# Editing a minibinder against a VanZ-like domain-containing protein

The target is a VanZ-like domain-containing protein from Katanobacteria.

Target sequence: MKTLSRWAPAIVICLIIFYSSARHGTAISQSYLWNYAANKAAHVFLYFLLCFTFYRGTKNVLSAIVLTVLYAMSDEFHQQFVPTRSGQLTDVLIDAVAAGTAGLILWTFYQDLPKKLKNWLNV

Starting binder: LEEFLKEFFDLVERVAVVHELSKHPSEEVEKLRKKTFVETIKFAFITILYAVVVAVKEEAHHHNEEEAEEVVEFVEEIYKALQ

Co-folded model of the target and the binder:
């Protein structure tokens, strides 16, 4: 019961990323590039959040980063059915940096986080 | 890309120094820690901005280059504001 509750946010974020990545094309507005930019910003932000949610599940900063990066790699593979391309690697690296930045916050600045967030992470 | 990754690893080094200094807290260490925390949060935003610029420039080869320039200019103004 508590184990599922610890991991539920991570599962939710993974599902959101999966559905966002699985959707074809831009379905939102007339301004294609602006919508594309917004979706990319949201995607990177979700990976930042995913690291926090994995920390809630694992209680370990390194594990949270590794799981987030592994998920980013699997997400990129799911979107692509072609062997490695330079553009694809860049997306994984940027997502990894987002995860790493979240990890830095958790590693060194945990005590600086709002009390409500710390209570949520320390389930 | 190489410059972005270098900036990230420079940040990692600064955070690591703060981590070690925090073992022996003082008023000066606390000031440095809060400054570095703000820098880390800013880098999270910079990562998002960088991702947008890279993605939009790649997509512009297939679409309206004028619109792509508008997006890039907007992001660059946000970056300047973060400085």
């Amino acid at each position: 019961m508590k184990t599922l509750s610890r991991w539920a946010p991570a599962i939710v974020i993974c599902l959101i990323i999966f559905y966002s990545s699985a959707r074809h094309g831009t379905a939102i507005s007339q301004s294609y590039l602006w919508n594309y930019a917004a979706n990319k910003a949201a995607h990177v932000f979700l990976y930042f959040l995913l690291c926090f949610t994995f920390y809630r599940g694992t209680k370990n900063v390194l594990s949270a980063i590794v799981l987030t990066v592994l998920y980013a790699m699997s997400d990129e593979f799911h979107q692509q059915f072609v062997p490695t391309r330079s553009g694809q690697l860049t997306d994984v690296l940027i997502d990894a940096v987002a995860a790493g930045t979240a990890g830095l916050i958790l590693w060194t600045f945990y005590q600086d986080l709002p009390k409500k967030l710390k209570n949520w992470l320390n389930v | 890309l190489e410059e972005f990754l270098k900036e990230f690893f420079d940040l990692v080094e600064r955070v690591a120094v703060v981590h070690e200094l925090s073992k022996h807290p003082s008023e000066e260490v606390e000031k440095l820690r809060k400054k570095t925390f703000v820098e880390t949060i800013k880098f999270a935003f910079i990562t998002i901005l960088y991702a947008v610029v890279v993605a939009v420039k790649e997509e512009a080869h297939h679409h309206n280059e004028e619109e792509a320039e508008e997006v890039v200019e907007f992001v660059e103004e946000i970056y300047k504001a973060l400085q």

All structures and effects here come from comparing computer predictions of the interface, not from measurement.

## The central helix and its flanks

Step 1 makes p.Phe8Tyr, p.His61Pro and p.Glu73Asp in the starting binder, the first incumbent. Phe8 rests against target Val97 and Gly100, while the other two have no steady partner. Predicted binding is about the same, so the incumbent stays. Tyr8 keeps those contacts, suggesting that the site accepts an added hydroxyl on the ring.

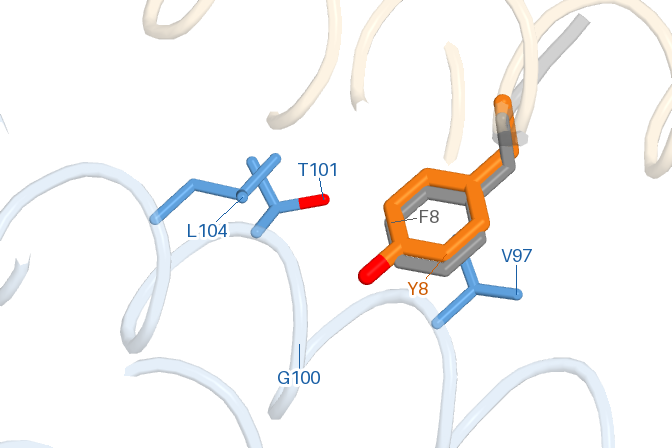
The p.Phe8Tyr site with target Val97 and Gly100, showing the old side chain in gray, the new one in orange and target residues in blue. Dashes in these pictures mark polar contacts in a single prediction; the discussion ignores those that don't recur across predictions.

Step 2 pairs p.Phe43Tyr with p.Val52Asn in the binder's second, central helix. Phe43 grazes target Val97 and Thr101, and Val52 sits against target Ala37 and Ala41. The variant is predicted to bind more weakly and is dropped. Tyr43 meets Val97, while Asn52 trades its packing for a hydrogen bond to the Ala41 backbone, probably a poor exchange on a nonpolar patch.

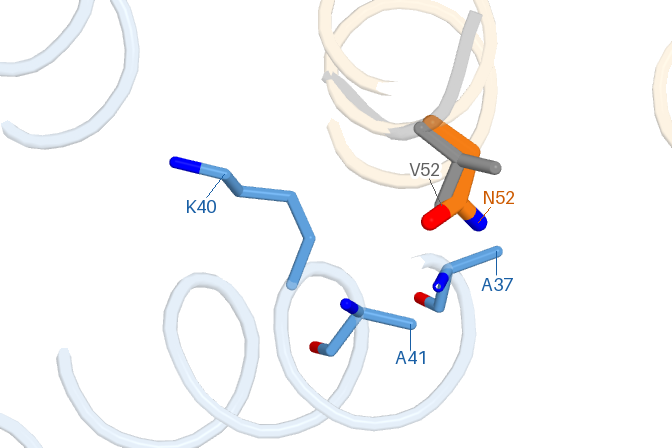
The p.Val52Asn site with target Ala37, Lys40 and Ala41.

Step 3 combines p.Val15Leu, p.Ile48Val and p.Ala68Ser. Val15 touches target Leu104, Trp107, Thr108 and Phe109; Ile48 touches target Ala41, Val44 and Phe45; Ala68 skims target Leu33. Predicted binding weakens, and the edits are discarded. Leu15 loses Trp107 and Thr108, Val48 loses Phe45, and binder His19 loses its hydrogen bond to Thr108. Leucine may fit valine's niche poorly and shift the first helix.

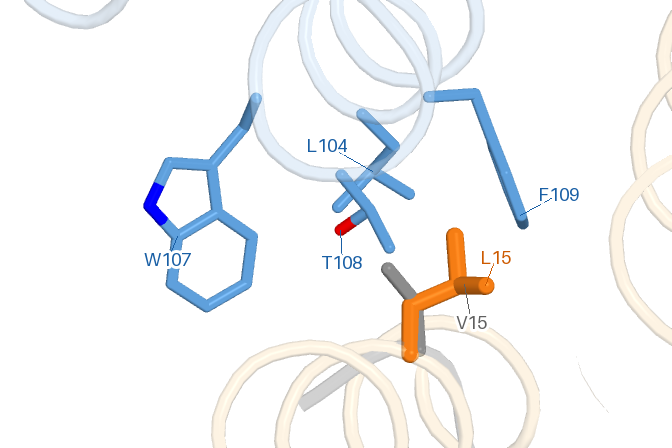
The p.Val15Leu site with target Leu104, Trp107, Thr108 and Phe109.

Step 4 tries p.Leu1Asn and p.Val71Ile. Leu1 brushes target Thr90 and Leu93, and Val71, in the third helix, leans on target Trp34. This design is predicted to bind more tightly and becomes the incumbent. Ile71 also reaches target Leu33 and Ala37, whereas Asn1 only brushes Thr90. Isoleucine's extra carbon plausibly fills a gap, though neither edit is tested alone.

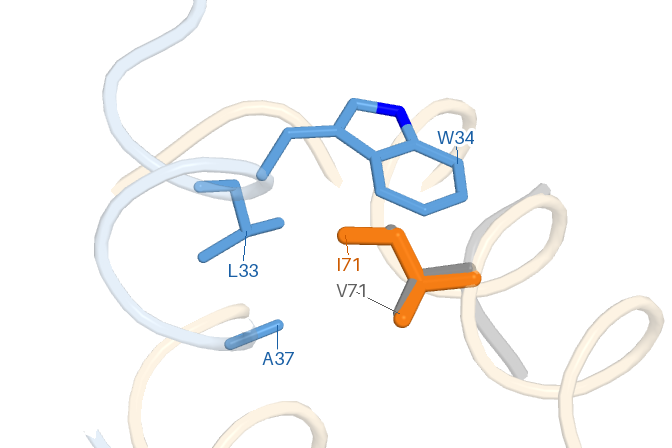
The p.Val71Ile site with target Leu33, Trp34 and Ala37.

## Around target Leu104 and Trp34

Step 5 puts p.Phe8Leu and p.His19Ile in the first helix. Phe8 covers target Val97 and Gly100; His19 lies against target Trp107 and Thr108, hydrogen bonding to the latter. The prediction is for far weaker binding, so the incumbent stands. Leu8 has no steady contact, Ile19 scarcely reaches Thr108, and binder Leu11 and Val12 lose target Leu104. One or both of the original rings probably help seat this helix.

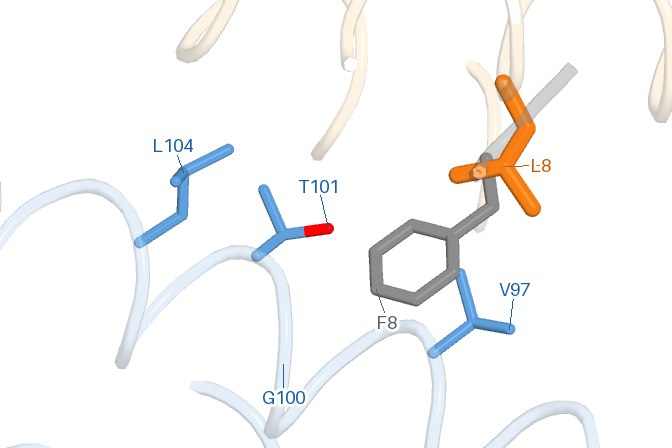
The p.Phe8Leu site with target Val97, Gly100 and Leu104.

Step 6 brings p.Glu67Asp and p.Phe74Tyr. Both old residues touch target Trp34, and Glu67 also contacts target Leu33 and hydrogen bonds to Ser31. Modelled binding hardly moves, and neither edit is kept. Asp67 gives up only Trp34, which Tyr74 still touches, so these conservative swaps seem to preserve enough of the patch.

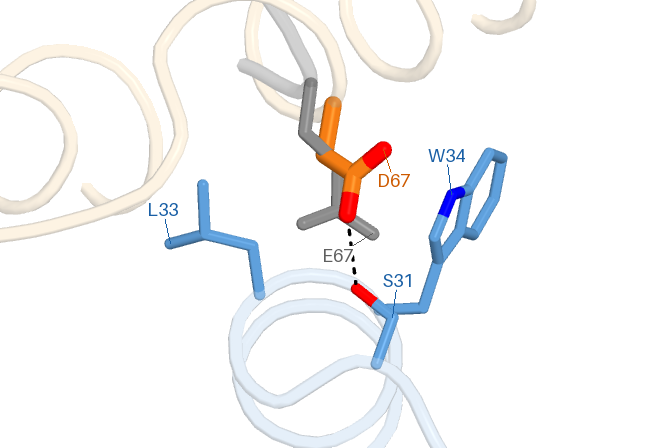
The p.Glu67Asp site with target Ser31, Leu33 and Trp34.

Step 7 makes p.Val18Ile, p.Ala44Lys and p.Ala68Leu. Val18 meets target Thr108 and Phe109, Ala44 faces target Phe48, and Ala68 grazes target Leu33. Predicted to bind more weakly, the variant is set aside. Ile18 loses Phe109, Lys44 still meets Phe48, and Leu68 remains peripheral. A long, charged side chain against that nonpolar ring is a plausible cost.

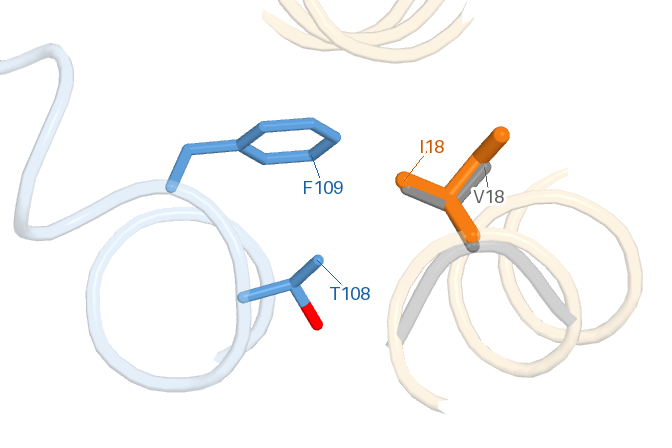
The p.Val18Ile site with target Thr108 and Phe109.

Step 8 shortens two side chains with p.Val12Ala and p.Phe74Val. The originals touch target Leu104 and Trp34, respectively. Computed binding is comparable, and the incumbent remains. Both smaller residues keep their partners, so bulk appears dispensable here.

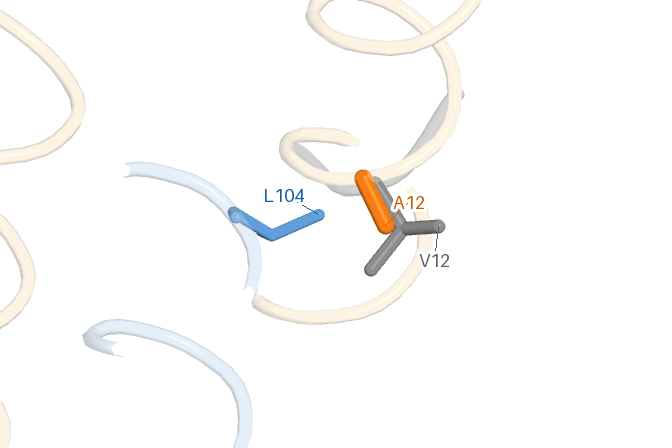
The p.Val12Ala site with target Leu104.

Step 9 revisits p.Phe8Tyr, now with p.Glu27Pro. Phe8 lies over target Val97 and Gly100, and Glu27 has no lasting contact. Predicted affinity stays about level, and the edits are not retained. Tyr8 again keeps the same partners, supporting the idea that either aromatic ring serves.

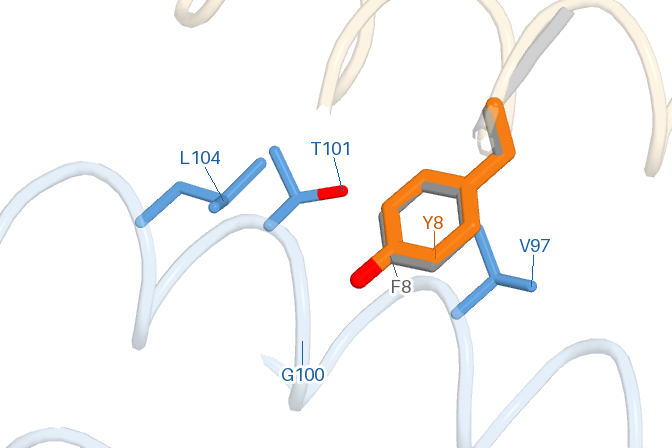
The p.Phe8Tyr site with target Val97, Gly100, Thr101 and Leu104.

## The interface rim and the patch at target Val44

Step 10 introduces p.Glu7Met and p.Val54Pro. Glu7 has no steady partner, and Val54 only skims target Thr90. Tighter binding is predicted, making this the new incumbent. Neither new residue holds a target contact. Elsewhere, binder Val52 gains target Lys40, while binder Tyr50 and Ile71 lose target Ile94 and Ala37, respectively. Proline could bend the central helix, but the contacts do not explain the gain.

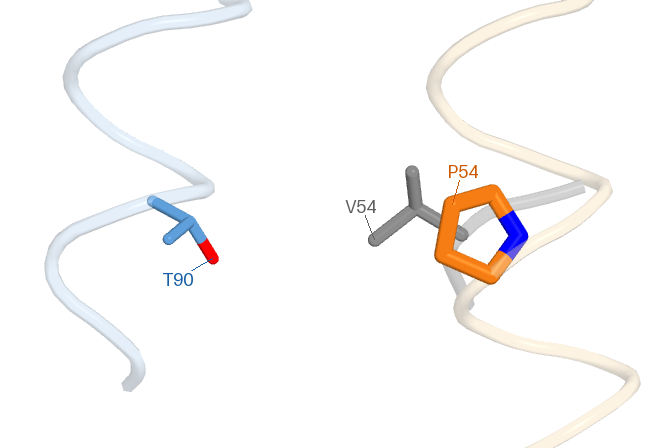
The p.Val54Pro site with target Thr90.

Step 11 tests p.Leu11Val and p.Ala68Leu. Leu11 rests on target Leu104, and Ala68 brushes target Leu33. There is little predicted difference, so the incumbent holds. Val11 nearly loses Leu104, and Leu68 stays marginal. A new hydrogen bond from binder Glu70 to target Trp34 may offset the lost packing.

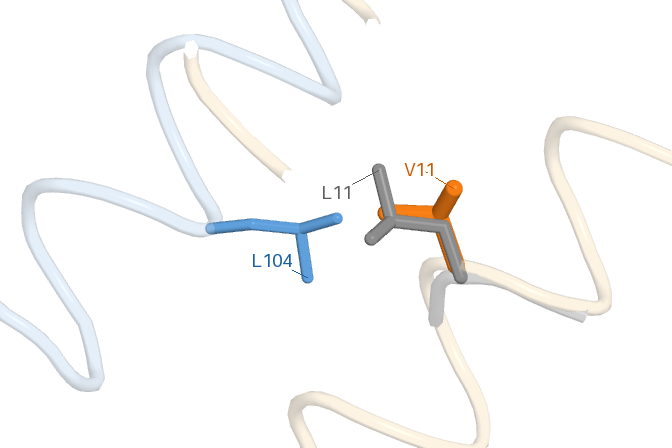
The p.Leu11Val site with target Leu104.

Step 12 adds rings through p.Leu5Trp and p.Ile48Phe. Leu5 touches target Leu93, and Ile48 sits among target Ala41, Val44 and Phe45. The design is predicted to bind more weakly and goes no further. Trp5 adds target Val97, while the binder's new Phe48 leaves Ala41 and reaches the target's own Phe48. Either ring may be too bulky for the helices to sit as before.

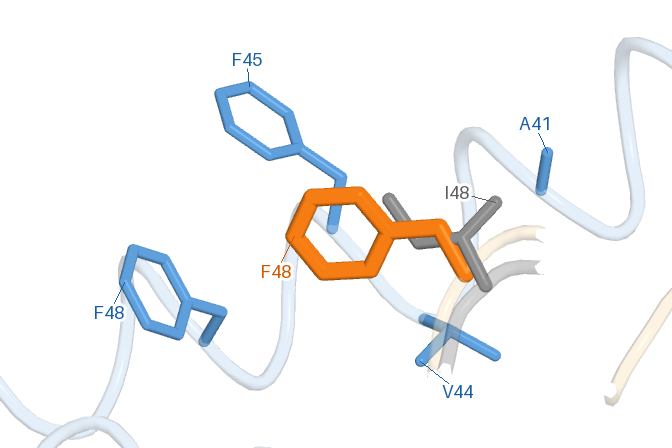
The p.Ile48Phe site with target Ala41, Val44, Phe45 and Phe48.

Step 13 combines p.Leu5Ile, p.Ile48Val and p.Glu67Ala. Leu5 and Ile48 have the partners just described, and Glu67 engages target Ser31, Leu33 and Trp34. Predicted binding is essentially unchanged, and the incumbent stays. Ile5 keeps target Leu93, Val48 loses target Phe45, and Ala67 retains only Leu33. The Ser31 hydrogen bond seems expendable, and the tolerance of Val48 points toward p.Val15Leu as the likelier cost in step 3.

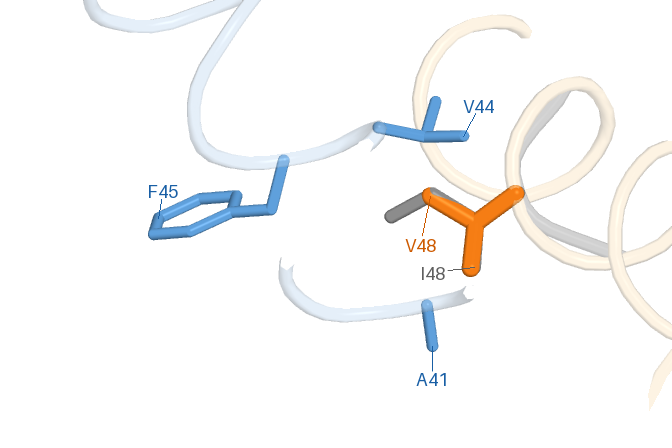
The p.Ile48Val site with target Ala41, Val44 and Phe45.

## Around target Tyr32 and Ala37

Step 14 makes p.Glu59Asp and p.Glu67Ser. Glu59 hydrogen bonds to target Tyr32 and lies along it, Leu33 and Tyr36; Glu67 bonds to target Ser31 and touches Leu33 and Trp34. Binding is predicted to weaken, and both edits are dropped. Asp59 loses Tyr32, and Ser67 merely grazes Leu33. Giving up these neighbouring hydrogen bonds together may loosen this end of the interface.

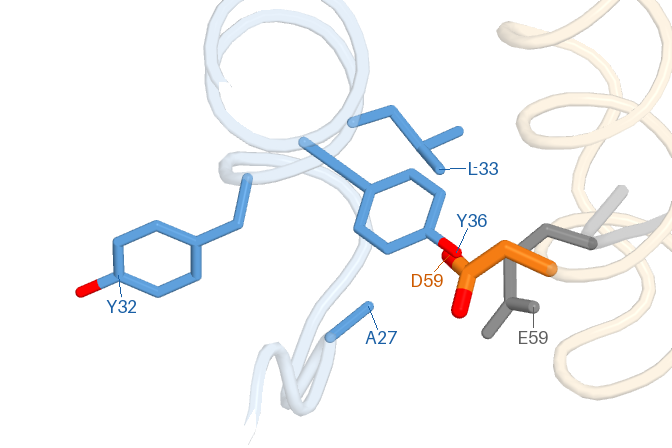
The p.Glu59Asp site with target Tyr32, Leu33 and Tyr36.

Step 15 alters the central helix with p.Phe45Ile, p.Ala51Gln and p.Val52Ile. Phe45 has no steady contact, Ala51 meets target Lys40 and Ile94, and Val52 meets target Ala37, Lys40 and Ala41. The result is predicted to bind more tightly and takes over as incumbent. Gln51 keeps Ile94 and hydrogen bonds to target Asp91, Ile52 retains only Ala37, and Ile45 remains unengaged. Binder Phe4 and Tyr50 also pick up Ile94. An amide long enough to reach the carboxylate probably helps, although the three edits share the credit.

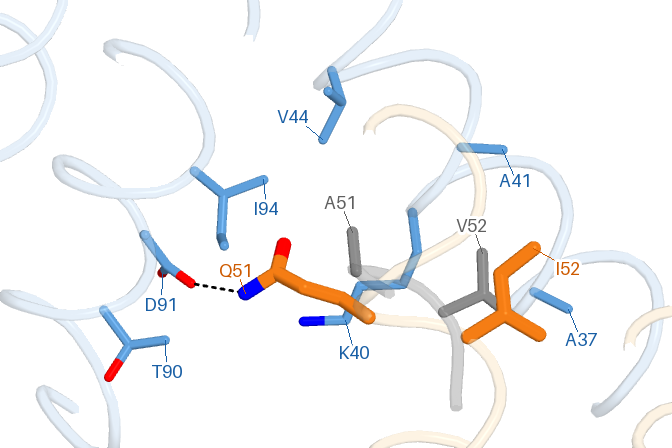
The p.Ala51Gln and p.Val52Ile sites with target Ala37, Lys40, Asp91 and Ile94.

## Target Phe109 and the interface edges

Step 16 changes charges with p.Phe37Glu and p.Glu70Lys. Phe37 nestles against target Ile105, Phe109 and Asp112, while Glu70 skims target Trp34. The variant is predicted to bind far more weakly and is rejected. The binder can no longer be placed reliably, so its new contacts are unknown. The likely cause is replacing a ring with a carboxylate beside nonpolar residues and the negatively charged Asp112.

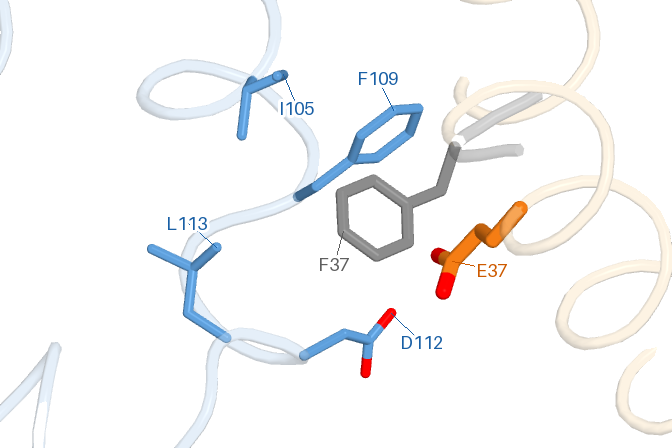
The p.Phe37Glu site with target Ile105, Phe109 and Asp112.

Step 17 tries p.Asn1Thr and p.Ala68Trp. Asn1 lightly touches target Thr90, as Ala68 does target Leu33. Predicted affinity falls sharply, leaving the incumbent in place. Thr1 grazes target Leu93 and Trp68 grazes Leu33, but binder Phe4, Thr47 and Ile52 lose target Ile94, Val97 and Ala37, respectively. Tryptophan's bulk may shift the binder, though the local contacts do not explain so large an effect.

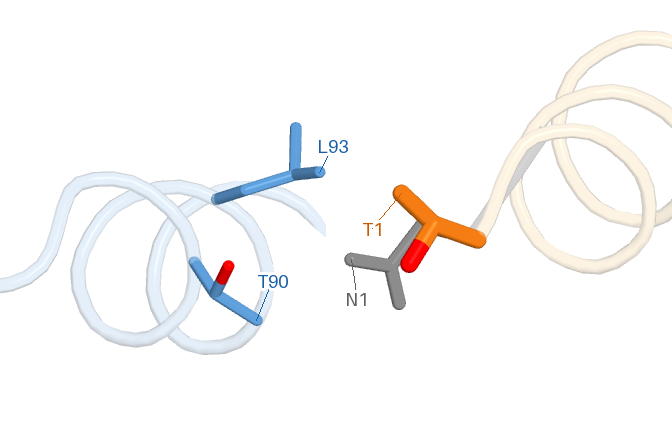
The p.Asn1Thr site with target Thr90 and Leu93.

Step 18 pairs p.Ile52Tyr with p.Glu70Ala. Ile52 sits on target Ala37, and Glu70 brushes target Trp34. Weaker binding is predicted, and the pair is discarded. Ala70 stays marginal, while Tyr52 leaves Ala37 for target Lys40, Val44 and Ile94. Binder Phe4 and Tyr50 lose Ile94, suggesting that the large ring gains its contacts at their expense.

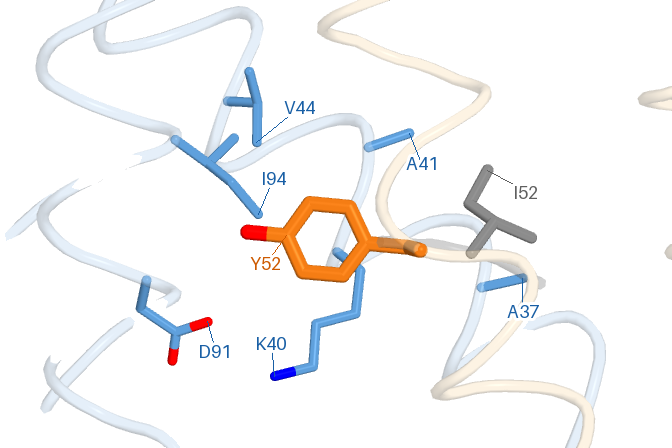
The p.Ile52Tyr site with target Ala37, Lys40, Val44 and Ile94.

Step 19 makes p.Val18Glu and p.Glu59Asp. Val18 touches target Thr108, and Glu59 engages target Tyr32, Leu33 and Tyr36. The variant is predicted to bind about as well and is not adopted. Glu18 contacts Thr108 and target Phe109, while Asp59 loses the Tyr32 hydrogen bond and only skims its partners. With binder Glu67 intact, that loss appears affordable, unless Glu18 is compensating.

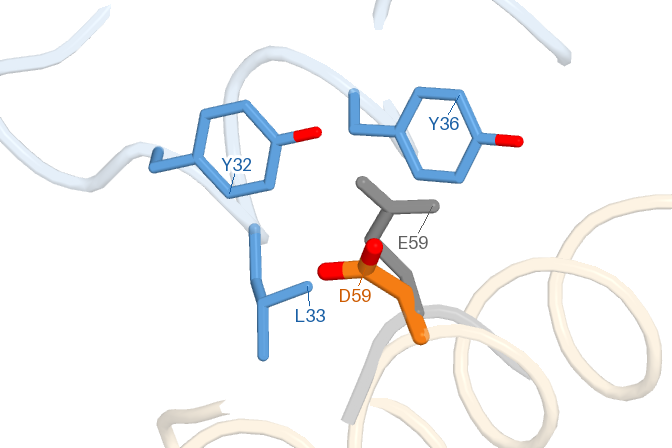
The p.Glu59Asp site with target Tyr32, Leu33 and Tyr36.

## The whole interface

The best design is the incumbent from step 15, predicted to bind far more tightly than the start, with a confidently modelled interface. It carries p.Leu1Asn, p.Glu7Met, p.Phe45Ile, p.Ala51Gln, p.Val52Ile, p.Val54Pro and p.Val71Ile.

Final binder: NEEFLKMFFDLVERVAVVHELSKHPSEEVEKLRKKTFVETIKFAIITILYQIVPAVKEEAHHHNEEEAEEIVEFVEEIYKALQ

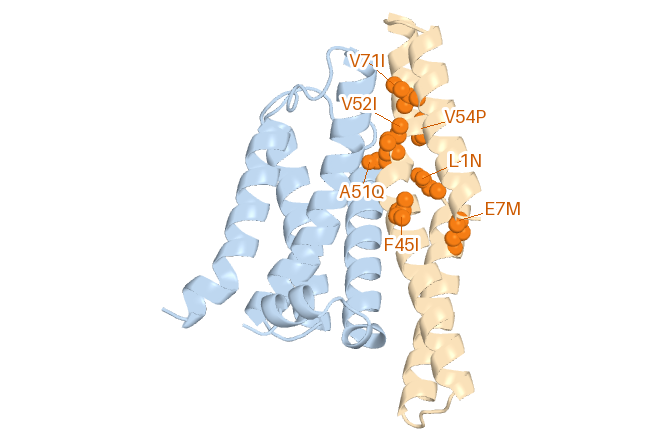
The final complex, with the target pale blue, the binder pale orange and side chains that differ from the start as orange spheres.

The predictions favor a largely nonpolar binder face with closely fitted side chains, though every preference is inferred from grouped edits. Along target Val97 to Phe109, they favor an aromatic ring at binder position 8, valine at 15, histidine at 19 and phenylalanine at 37. Against target Leu33 to Phe48, they favor alanine at binder position 44, isoleucine or valine at 48, and isoleucine at 52 and 71.

Among polar contacts, they favor binder Gln51 reaching target Asp91, and keeping a hydrogen bond from binder position 59 or 67 to target Tyr32 or Ser31. Binder positions 11, 12 and 74 tolerate smaller nonpolar residues. Binder Asn1, Met7, Ile45 and Pro54 accompany predicted gains without a clear interface role.

The changes to avoid in the binder are those that accompany weaker predicted binding: removing the rings at 8 and 19 together, leucine at 15, glutamate at 37, lysine at 44, asparagine at 52, and large aromatics at 5, 48, 52 or 68.